# Designing a minibinder against a bacterial GxxExxY protein

Target, a bacterial GxxExxY protein: MQQIQFIYEQLSYRIIGAIYDVYNNLGPGLKEKTYKDAITIALNKLQISFQREWCVKACYSGVVVGKRFFDFLIDNTIVLEIKIGNYYAPQHMKQTNDYLHVSKLKLAILAYFGSDRVRIKRLVNLY

Starting minibinder: SEEIEYAIQAFANLGLRIPPSEADIAMAYYDAYMNGDEDAEVKVAAEVAKKYNIDLTPEELRSIIENGDVPAQRKLYEQVAAQ

In silico complex, binder last:
């Protein structure tokens, strides 16, 4: 069995902790933007740098042929995507992975704010 | 096929890269993952853990799968590295 490295373990732990803190304080049933705004506050309290609505561009021969906005780019290393829902959609995983390849980022964290709990998925760029 | 690529990716997200010879297991994990059947995800992950002598309990595997449990994820990586 081949192994992969556990990349960005400490930063991941801090981000996931912030996500849980937000959900535990606010509870379910709020709008996606409300959770994003609360996560912004939580990351600032932890003194973690980030950019909101970060744009990744796919280029061919110097020409932009596609782009994607991610909810957060954290510490210039980890993409964080926030969704309302109980389950991850396969098309979200594929699209996110494609743009991880384009941007040469190695990790996305997908946080699903559900009706009874938050769910956290790691998406590792294998390329 | 595209389904096999997704299955390999889903298992890698758990912390494992599987050889092509384990395609049936990877597809079972992928099917559970895509249907949102976390109980099935845990069951398949536990079968793999047993097969490869990975000393994580089903509860620890569930915490990785459902909660992004970093200490449990670290334990999984350490067990794999010791192989």
């Amino acid at each position: 069995m081949q192994q992969i490295q556990f990349i960005y373990e400490q930063l991941s732990y801090r981000i996931i902790g912030a996500i849980y803190d937000v959900y535990n304080n606010l509870g379910p049933g709020l709008k996606e933007k409300t959770y994003k705004d609360a996560i912004t506050i939580a990351l600032n309290k932890l003194q973690i740098s980030f950019q909101r609505e970060w744009c990744v561009k796919a280029c061919y021969s110097g020409v932009v042929v596609g782009k994607r906005f991610f909810d957060f780019l954290i510490d210039n290393t980890i993409v964080l995507e926030i969704k309302i829902g109980n389950y991850y959609a396969p098309q979200h995983m594929k699209q996110t992975n494609d743009y991880l390849h384009v941007s040469k980022l190695k990790l996305a964290i997908l946080a699903y704010f559900g009706s009874d709990r938050v769910r956290i998925k790691r998406l590792v760029n294998l390329y | 096929s595209e389904e096999i690529e997704y299955a390999i990716q889903a298992f890698a997200n758990l912390g494992l890269r599987i050889p092509p010879s384990e395609a049936d297991i990877a597809m079972a994990y992928y099917d559970a993952y895509m249907n949102g059947d976390e109980d099935a995800e845990v069951k398949v992950a536990a079968e793999v853990a047993k097969k490869y002598n990975i000393d994580l309990t089903p509860e620890e595997l569930r915490s990785i799968i459902e909660n992004g449990d970093v200490p449990a994820q670290r334990k999984l990586y350490e067990q794999v590295a010791a192989q």

All structures and binding effects described here are computed, not measured.

## The binder's outer helices

Problem: What does Y77R, in binder helix 5, do to the starting design?

Solution: It is predicted to impair binding severely. Binder Y77 lies against target I4, Q5 and F6, whereas the arginine variant cannot be placed reliably on the target. This largely nonpolar patch probably suits a broad ring better than a flexible, charged chain. The starting sequence remains the working design.

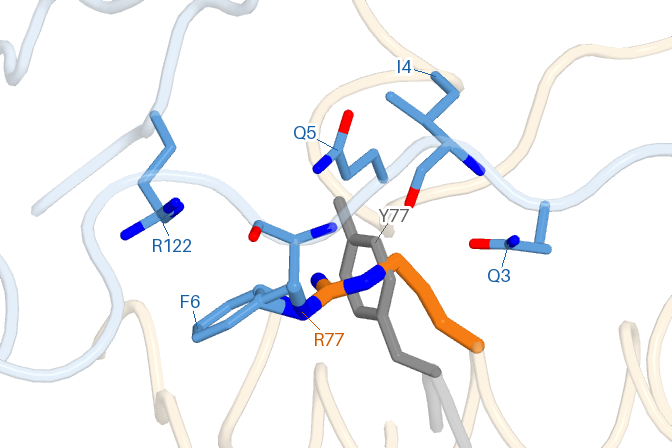
Y77R beside target I4, Q5 and F6, with the old side chain in gray, the new one in orange and target residues in blue. Each close-up shows one of several predicted models, with close polar atoms joined by dashes; only those that persist from model to model count as bonds in the text.

Problem: How does Q9A, in binder helix 1, fare?

Solution: It ranks about the same and is not kept. Binder Q9 hydrogen-bonds to the backbone of target V124 and touches target L126. Alanine makes no lasting contact, and binder Y33 also loses its packing with target Y88. The contacts do not explain why these losses cost so little.

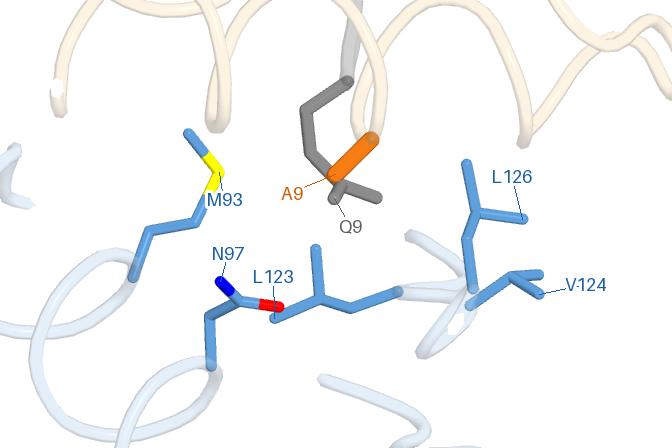
Q9A near target N97, L123, V124 and L126.

Problem: What follows from R74E, a charge reversal in binder helix 5?

Solution: The predicted loss is large. Binder R74 rests on target F6 and E9 and forms a salt bridge with the latter. The variant has no dependable binding mode, plausibly because glutamate turns that attraction into repulsion between two acids. The binder keeps R74.

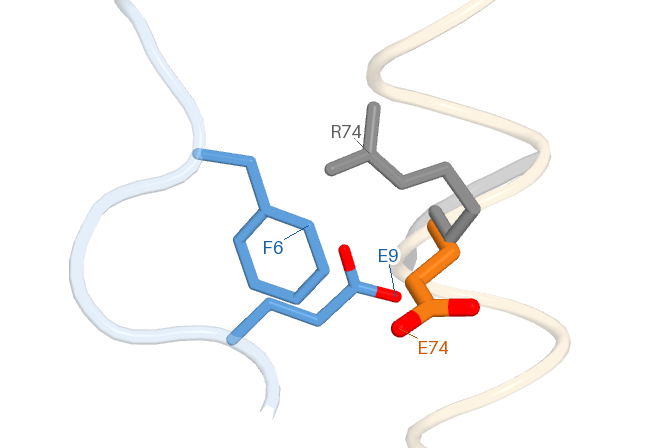
R74E overlaid on the working design's pose, beside target F6 and E9.

Problem: How does N13F, in binder helix 1, compare with the working design?

Solution: It ranks worse and is dropped. Binder N13 sits against target R122 and L123 and hydrogen-bonds to the backbone of target V124. With phenylalanine, the binder's placement is uncertain. An exposed strand backbone offers polar partners, so a bulky ring with no amide is probably a poor match.

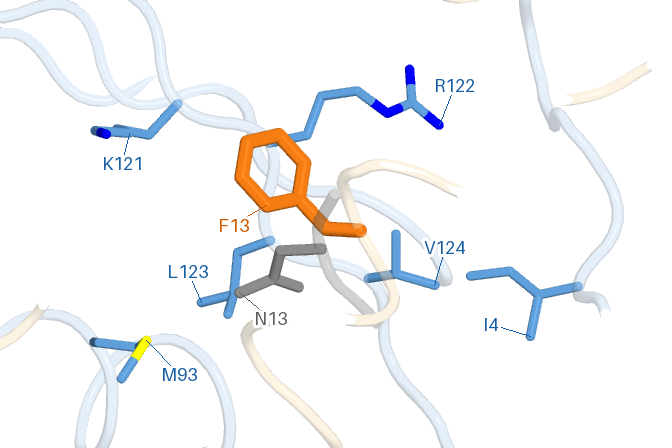
N13F superimposed on the working design's pose, near target R122, L123 and V124.

## The binder's loops and helix 4

Problem: What happens with G68M, in the binder loop before helix 5?

Solution: The variant ranks far worse, so glycine stays. Binder G68 only grazes target I16 and I120, and methionine yields no convincing complex. Although those neighbors are hydrophobic, there may be no room for a long side chain, or the loop may need a backbone shape that favors glycine.

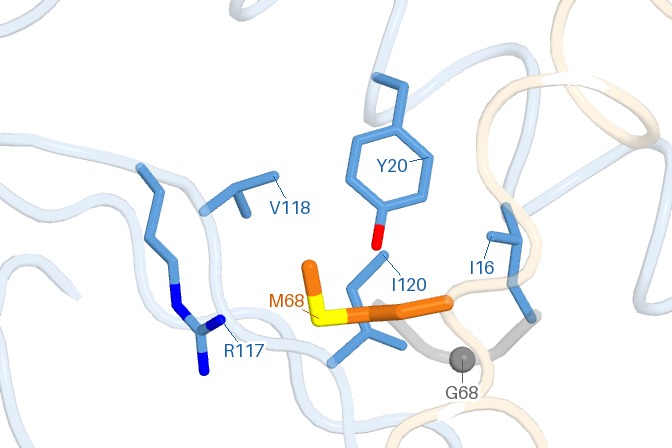
G68M near target I16, Y20 and I120.

Problem: What is the effect of L16Q, in the binder loop after helix 1?

Solution: It is predicted to impair binding greatly. Binder L16 contacts target M1, while the glutamine variant has no well-defined position on the target. A polar amide may be unable to replace leucine's hydrophobic packing, which could also help shape the loop. Leucine is retained.

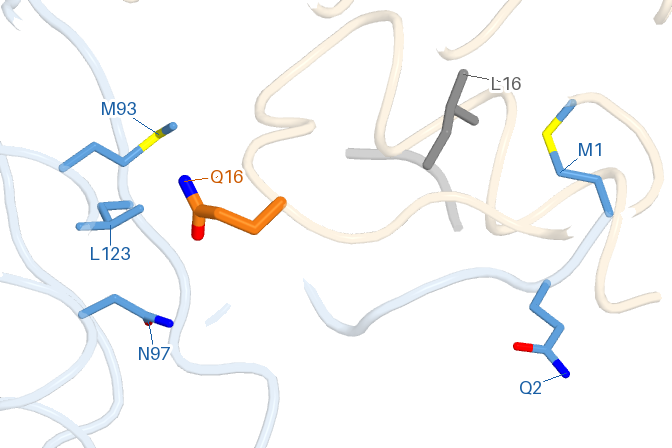
L16Q laid over the working design's pose, with target M1, Q2 and L123.

Problem: Back in the loop before binder helix 5, how does G68L fare?

Solution: It brings a predicted loss and is set aside. In place of glycine's faint contact with target I16 and I120, there is no trustworthy model of the interface. Both a branched and an unbranched hydrophobic side chain now rank below glycine, which supports a need for small size or backbone freedom.

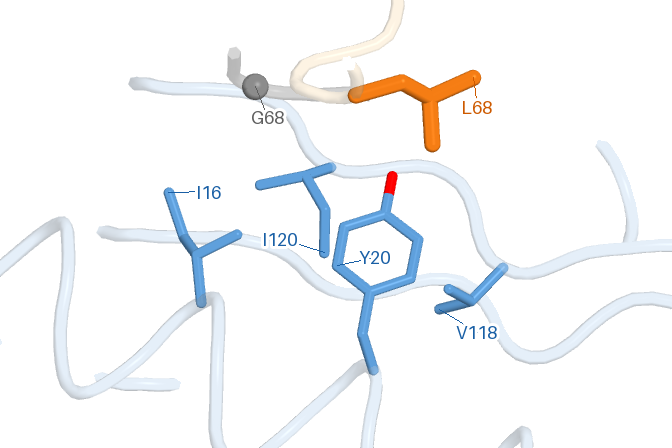
G68L overlaid on the working design's pose, near target I16, Y20, V118 and I120.

Problem: What does I64L do in binder helix 4?

Solution: It ranks worse, and isoleucine stays. Binder I64 makes only marginal contact with target I120, yet the leucine variant cannot be positioned with confidence. The target contacts do not account for this. Moving the side chain's branch point might disturb packing within the binder.

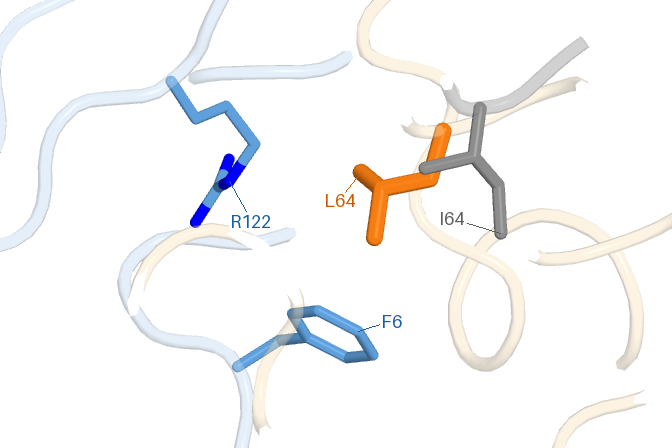
I64L with target F6 and R122.

## Along helices 1 and 5

Problem: How does E2R, near the start of binder helix 1, affect the ranking?

Solution: The ranking is essentially unchanged, and the mutation is not adopted. Binder E2 just brushes target K94, and arginine finds no stable partner. Elsewhere, binder E38 gains a hydrogen bond to target Y88 and binder V80 meets target M1, while binder Y33 loses its packing with target Y88. Position 2 seems too peripheral for its charge to matter much.

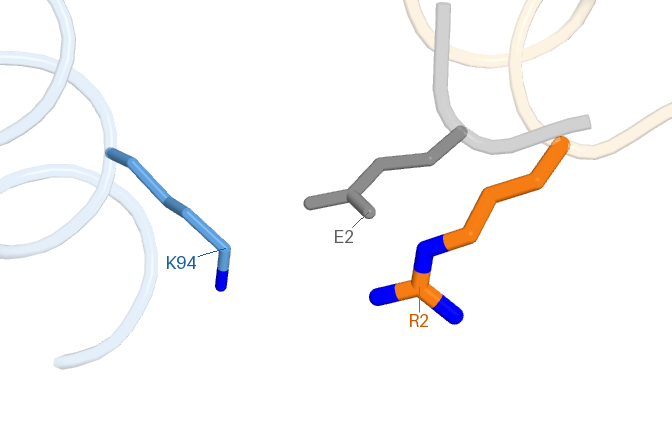
E2R near target K94.

Problem: What comes of V70D, early in binder helix 5?

Solution: A large predicted loss follows. Binder V70 nestles among target F6, E9, S12 and Y13, and the aspartate variant has no reliable bound arrangement. Burying a carboxylate between aromatic rings and next to a glutamate is likely to be costly. Valine remains.

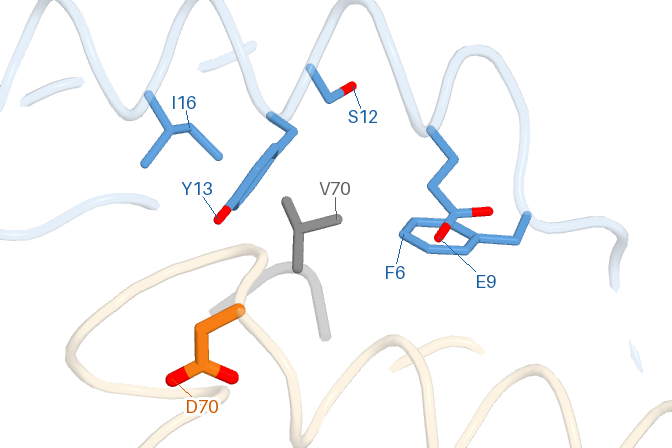
V70D superimposed on the working design's pose, among target F6, E9, S12 and Y13.

Problem: One turn further along binder helix 5, what does Q73Y do?

Solution: It is predicted to impair binding and is discarded. Binder Q73 leans on target F6, but with tyrosine the complex is poorly defined. Binder V70, R74 and Y77 already surround that same target ring, so another large side chain may crowd the site.

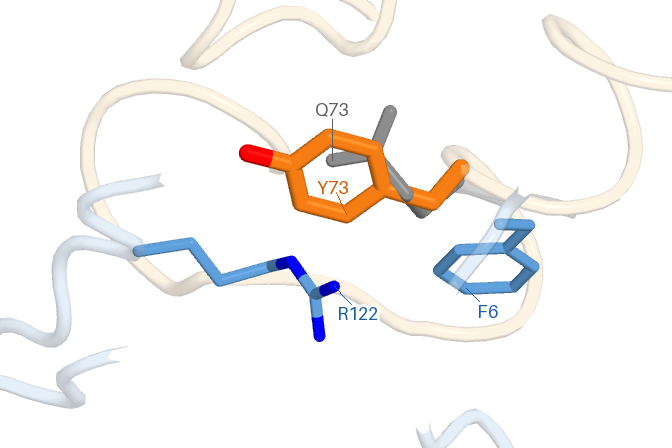
Q73Y near target F6 and R122.

Problem: How does A81L, near the binder's C-terminus, fare?

Solution: It ranks worse, so alanine is kept. Binder A81 scarcely reaches target Q3, and the leucine variant has no clear placement. So faint a contact explains little, although added hydrophobic bulk may be unwelcome beside this polar target residue.

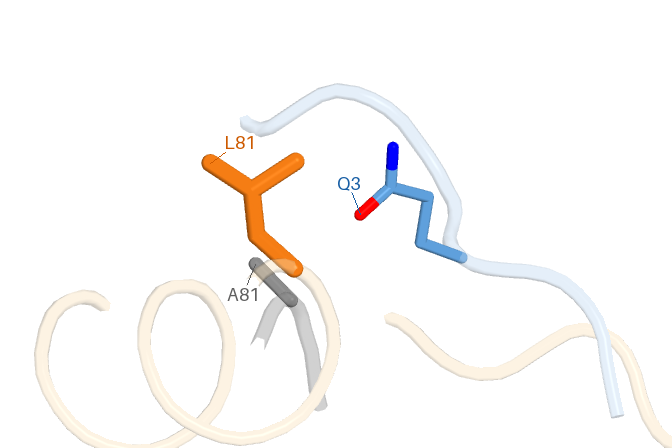
A81L beside target Q3.

## Helices 1 and 3

Problem: What happens when Y6F removes a hydroxyl from binder helix 1?

Solution: The mutation is predicted to improve binding and enters the working design. Binder Y6 packs against target K94, which phenylalanine only skims. Also lost are the packing of binder L16 on target M1, that of binder Y33 on target Y88, and the backbone hydrogen bond between binder R17 and target Q2. These losses do not explain the gain, though a less polar ring may suit the neighborhood of target M93.

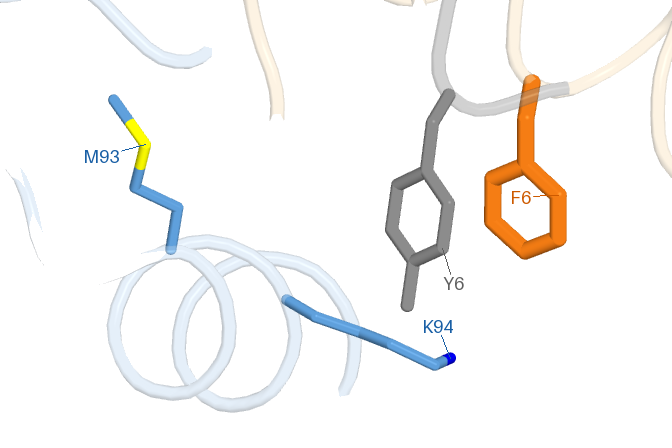
Y6F near target M93 and K94.

Problem: With Y6F in place, what does A49F do in binder helix 3?

Solution: It brings a large predicted gain. Neither alanine nor phenylalanine holds a steady target contact here. Elsewhere, binder Q9 gains a hydrogen bond to target N97 and packing with target L123, and binder Y33 gains a hydrogen bond to the backbone of target Y88. The ring may act indirectly, filling space within the binder and adjusting how its helices meet the target. The working design now carries Y6F+A49F.

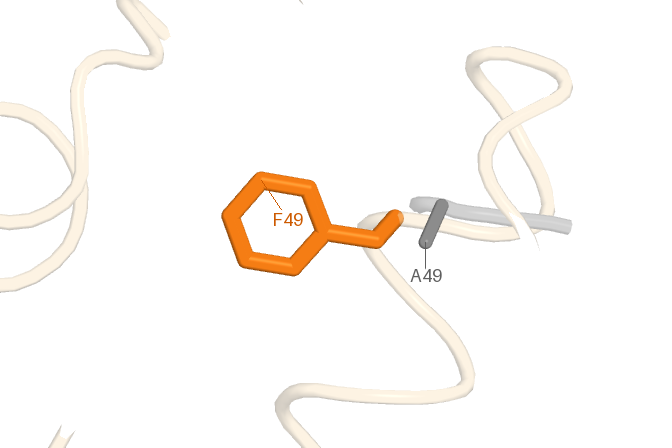
A49F in the binder, with no target residue close enough to be drawn.

Problem: How does E38L, also in binder helix 3, compare with this working design?

Solution: It ranks far worse and is rejected. Binder E38 forms salt bridges with target R117 and R119, while leucine has no persistent contact. Binder G15 and R17 gain backbone hydrogen bonds with target I4 and Q2 respectively, and binder L16 regains target M1. Those additions apparently cannot make up for losing the acid beside the target's arginines.

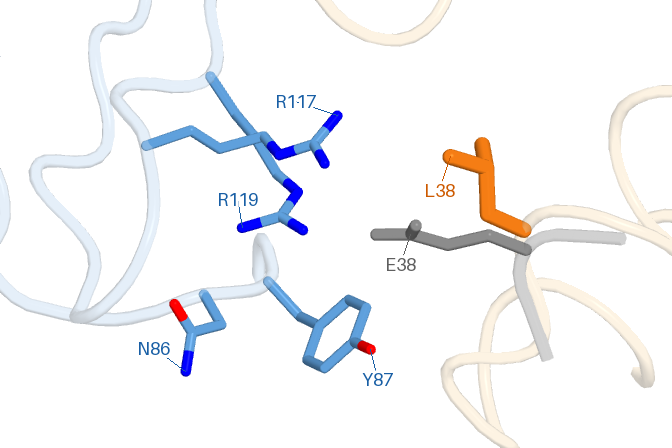
E38L near target Y87, R117 and R119.

Problem: What does F6Y, restoring the binder's original tyrosine, do now that A49F is present?

Solution: It is predicted to impair binding sharply. In the working design, binder F6 lies on target P90 and M93, whereas tyrosine settles on no target residue. Binder L16 and Y52 pick up target M1, and binder R17 regains its backbone bond with target Q2. Phenylalanine ranks above tyrosine with or without A49F, suggesting that a hydroxyl fits this nonpolar patch poorly. Binder F6 stays.

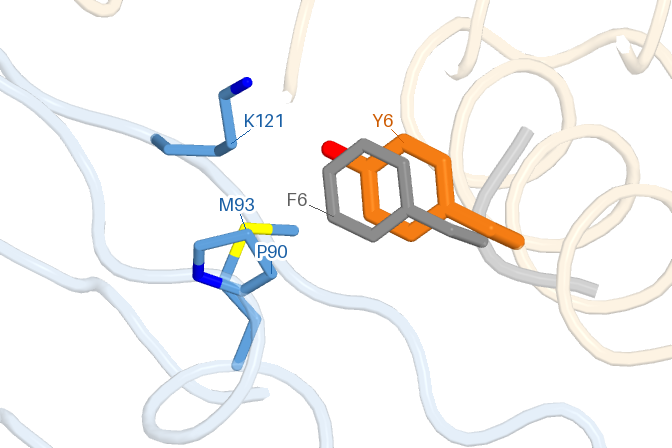
F6Y beside target P90, M93 and K121.

Problem: What is the result of Q9K in binder helix 1?

Solution: The predicted loss is large, and glutamine is retained. Binder Q9 now hydrogen-bonds to target N97 and the target V124 backbone, and packs against target L123. Lysine only grazes target N97 and Y127. Binder F6 loses target P90, and binder N13 loses its hydrogen bond and packing with target R122, although binder V70 gains target S12. Since alanine is tolerated in the starting design, lysine's length and charge may matter as well as the missing amide.

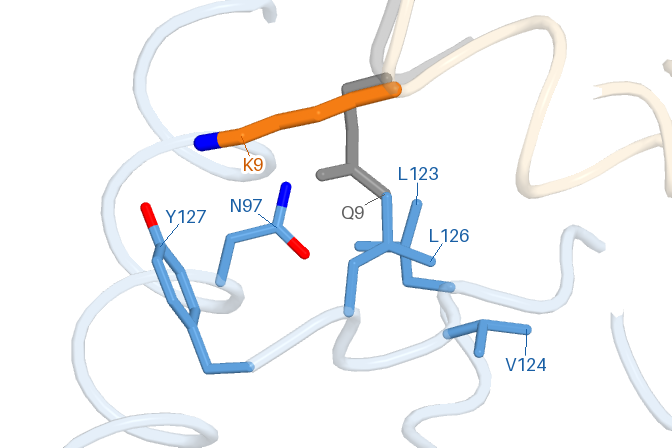
Q9K near target N97, L123, V124 and Y127.

## Helix 5 and the target's N-terminal segment

Problem: How does the helix 5 mutation Y77R fare in a binder carrying Y6F+A49F?

Solution: It again ranks far worse and is dropped. Binder Y77 still covers target I4, Q5 and F6, and arginine once more leaves the binding mode unresolved. The mutations elsewhere do not appear to relax the preference for tyrosine here.

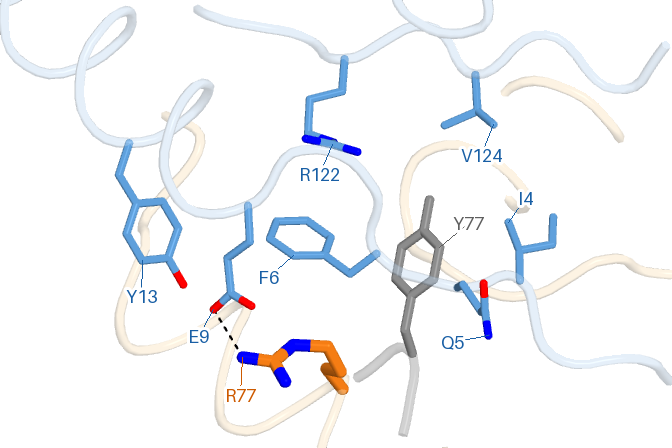
Y77R in the Y6F+A49F binder, near target I4, Q5, F6 and E9.

Problem: What does Y77L, with an uncharged aliphatic side chain, do at the same binder position?

Solution: It is predicted to impair binding heavily, so tyrosine stays. Leucine keeps contact with target F6 and makes a backbone hydrogen bond to target Q3, but loses tyrosine's packing on target I4 and Q5. Binder G15 and R17 gain backbone bonds with target I4 and Q2, and binder L16 meets target M1. Taken with Y77R, this suggests that hydrophobicity alone is insufficient and that tyrosine's reach and flat shape matter.

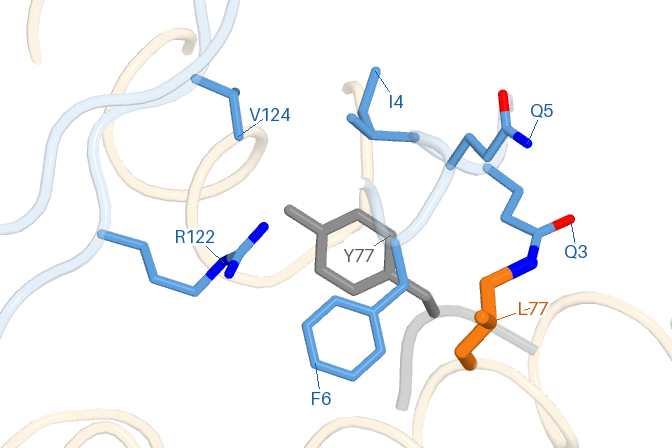
Y77L beside target Q3, I4, Q5 and F6.

## The whole interface

The best design carries Y6F+A49F and ranks far better than the start.

Its sequence: SEEIEFAIQAFANLGLRIPPSEADIAMAYYDAYMNGDEDAEVKVAAEVFKKYNIDLTPEELRSIIENGDVPAQRKLYEQVAAQ

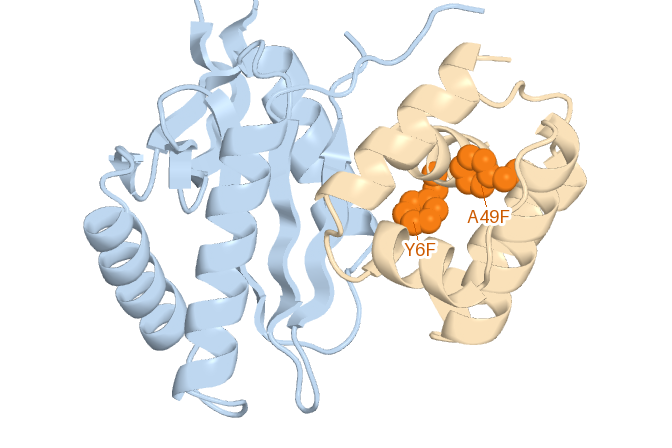
The whole final complex, with the target in pale blue, the binder in pale orange and the Y6F+A49F side chains as orange spheres.

Around the target's N-terminal segment and adjoining helix, the predictions favor a close fit from binder helix 5. That means tyrosine at 77 across target I4, Q5 and F6, a compact nonpolar valine at 70 against target F6 and Y13, and arginine at 74 paired with target E9. Glutamine is preferred to tyrosine at binder position 73, and alanine to leucine at 81.

Along the target's strand, they favor polar partners. Binder E38 supplies an acid for target R117 and R119, and the amides of binder Q9 and N13 bond to the strand's backbone, though alanine can replace Q9 in the starting design. Binder E41 and E66 add modelled salt bridges to target K121 and R117, but no variant tests them. Beside target P90 and M93, binder position 6 does better with phenylalanine than with tyrosine.

Where direct contact is slight or absent, the predictions favor phenylalanine at binder position 49, leucine at 16, isoleucine at 64 and glycine at 68, possibly because these support the binder's own shape. They argue against acids at 70 or 74, lysine at 9, phenylalanine at 13, leucine at 38, bulk at 68, and either arginine or leucine at 77.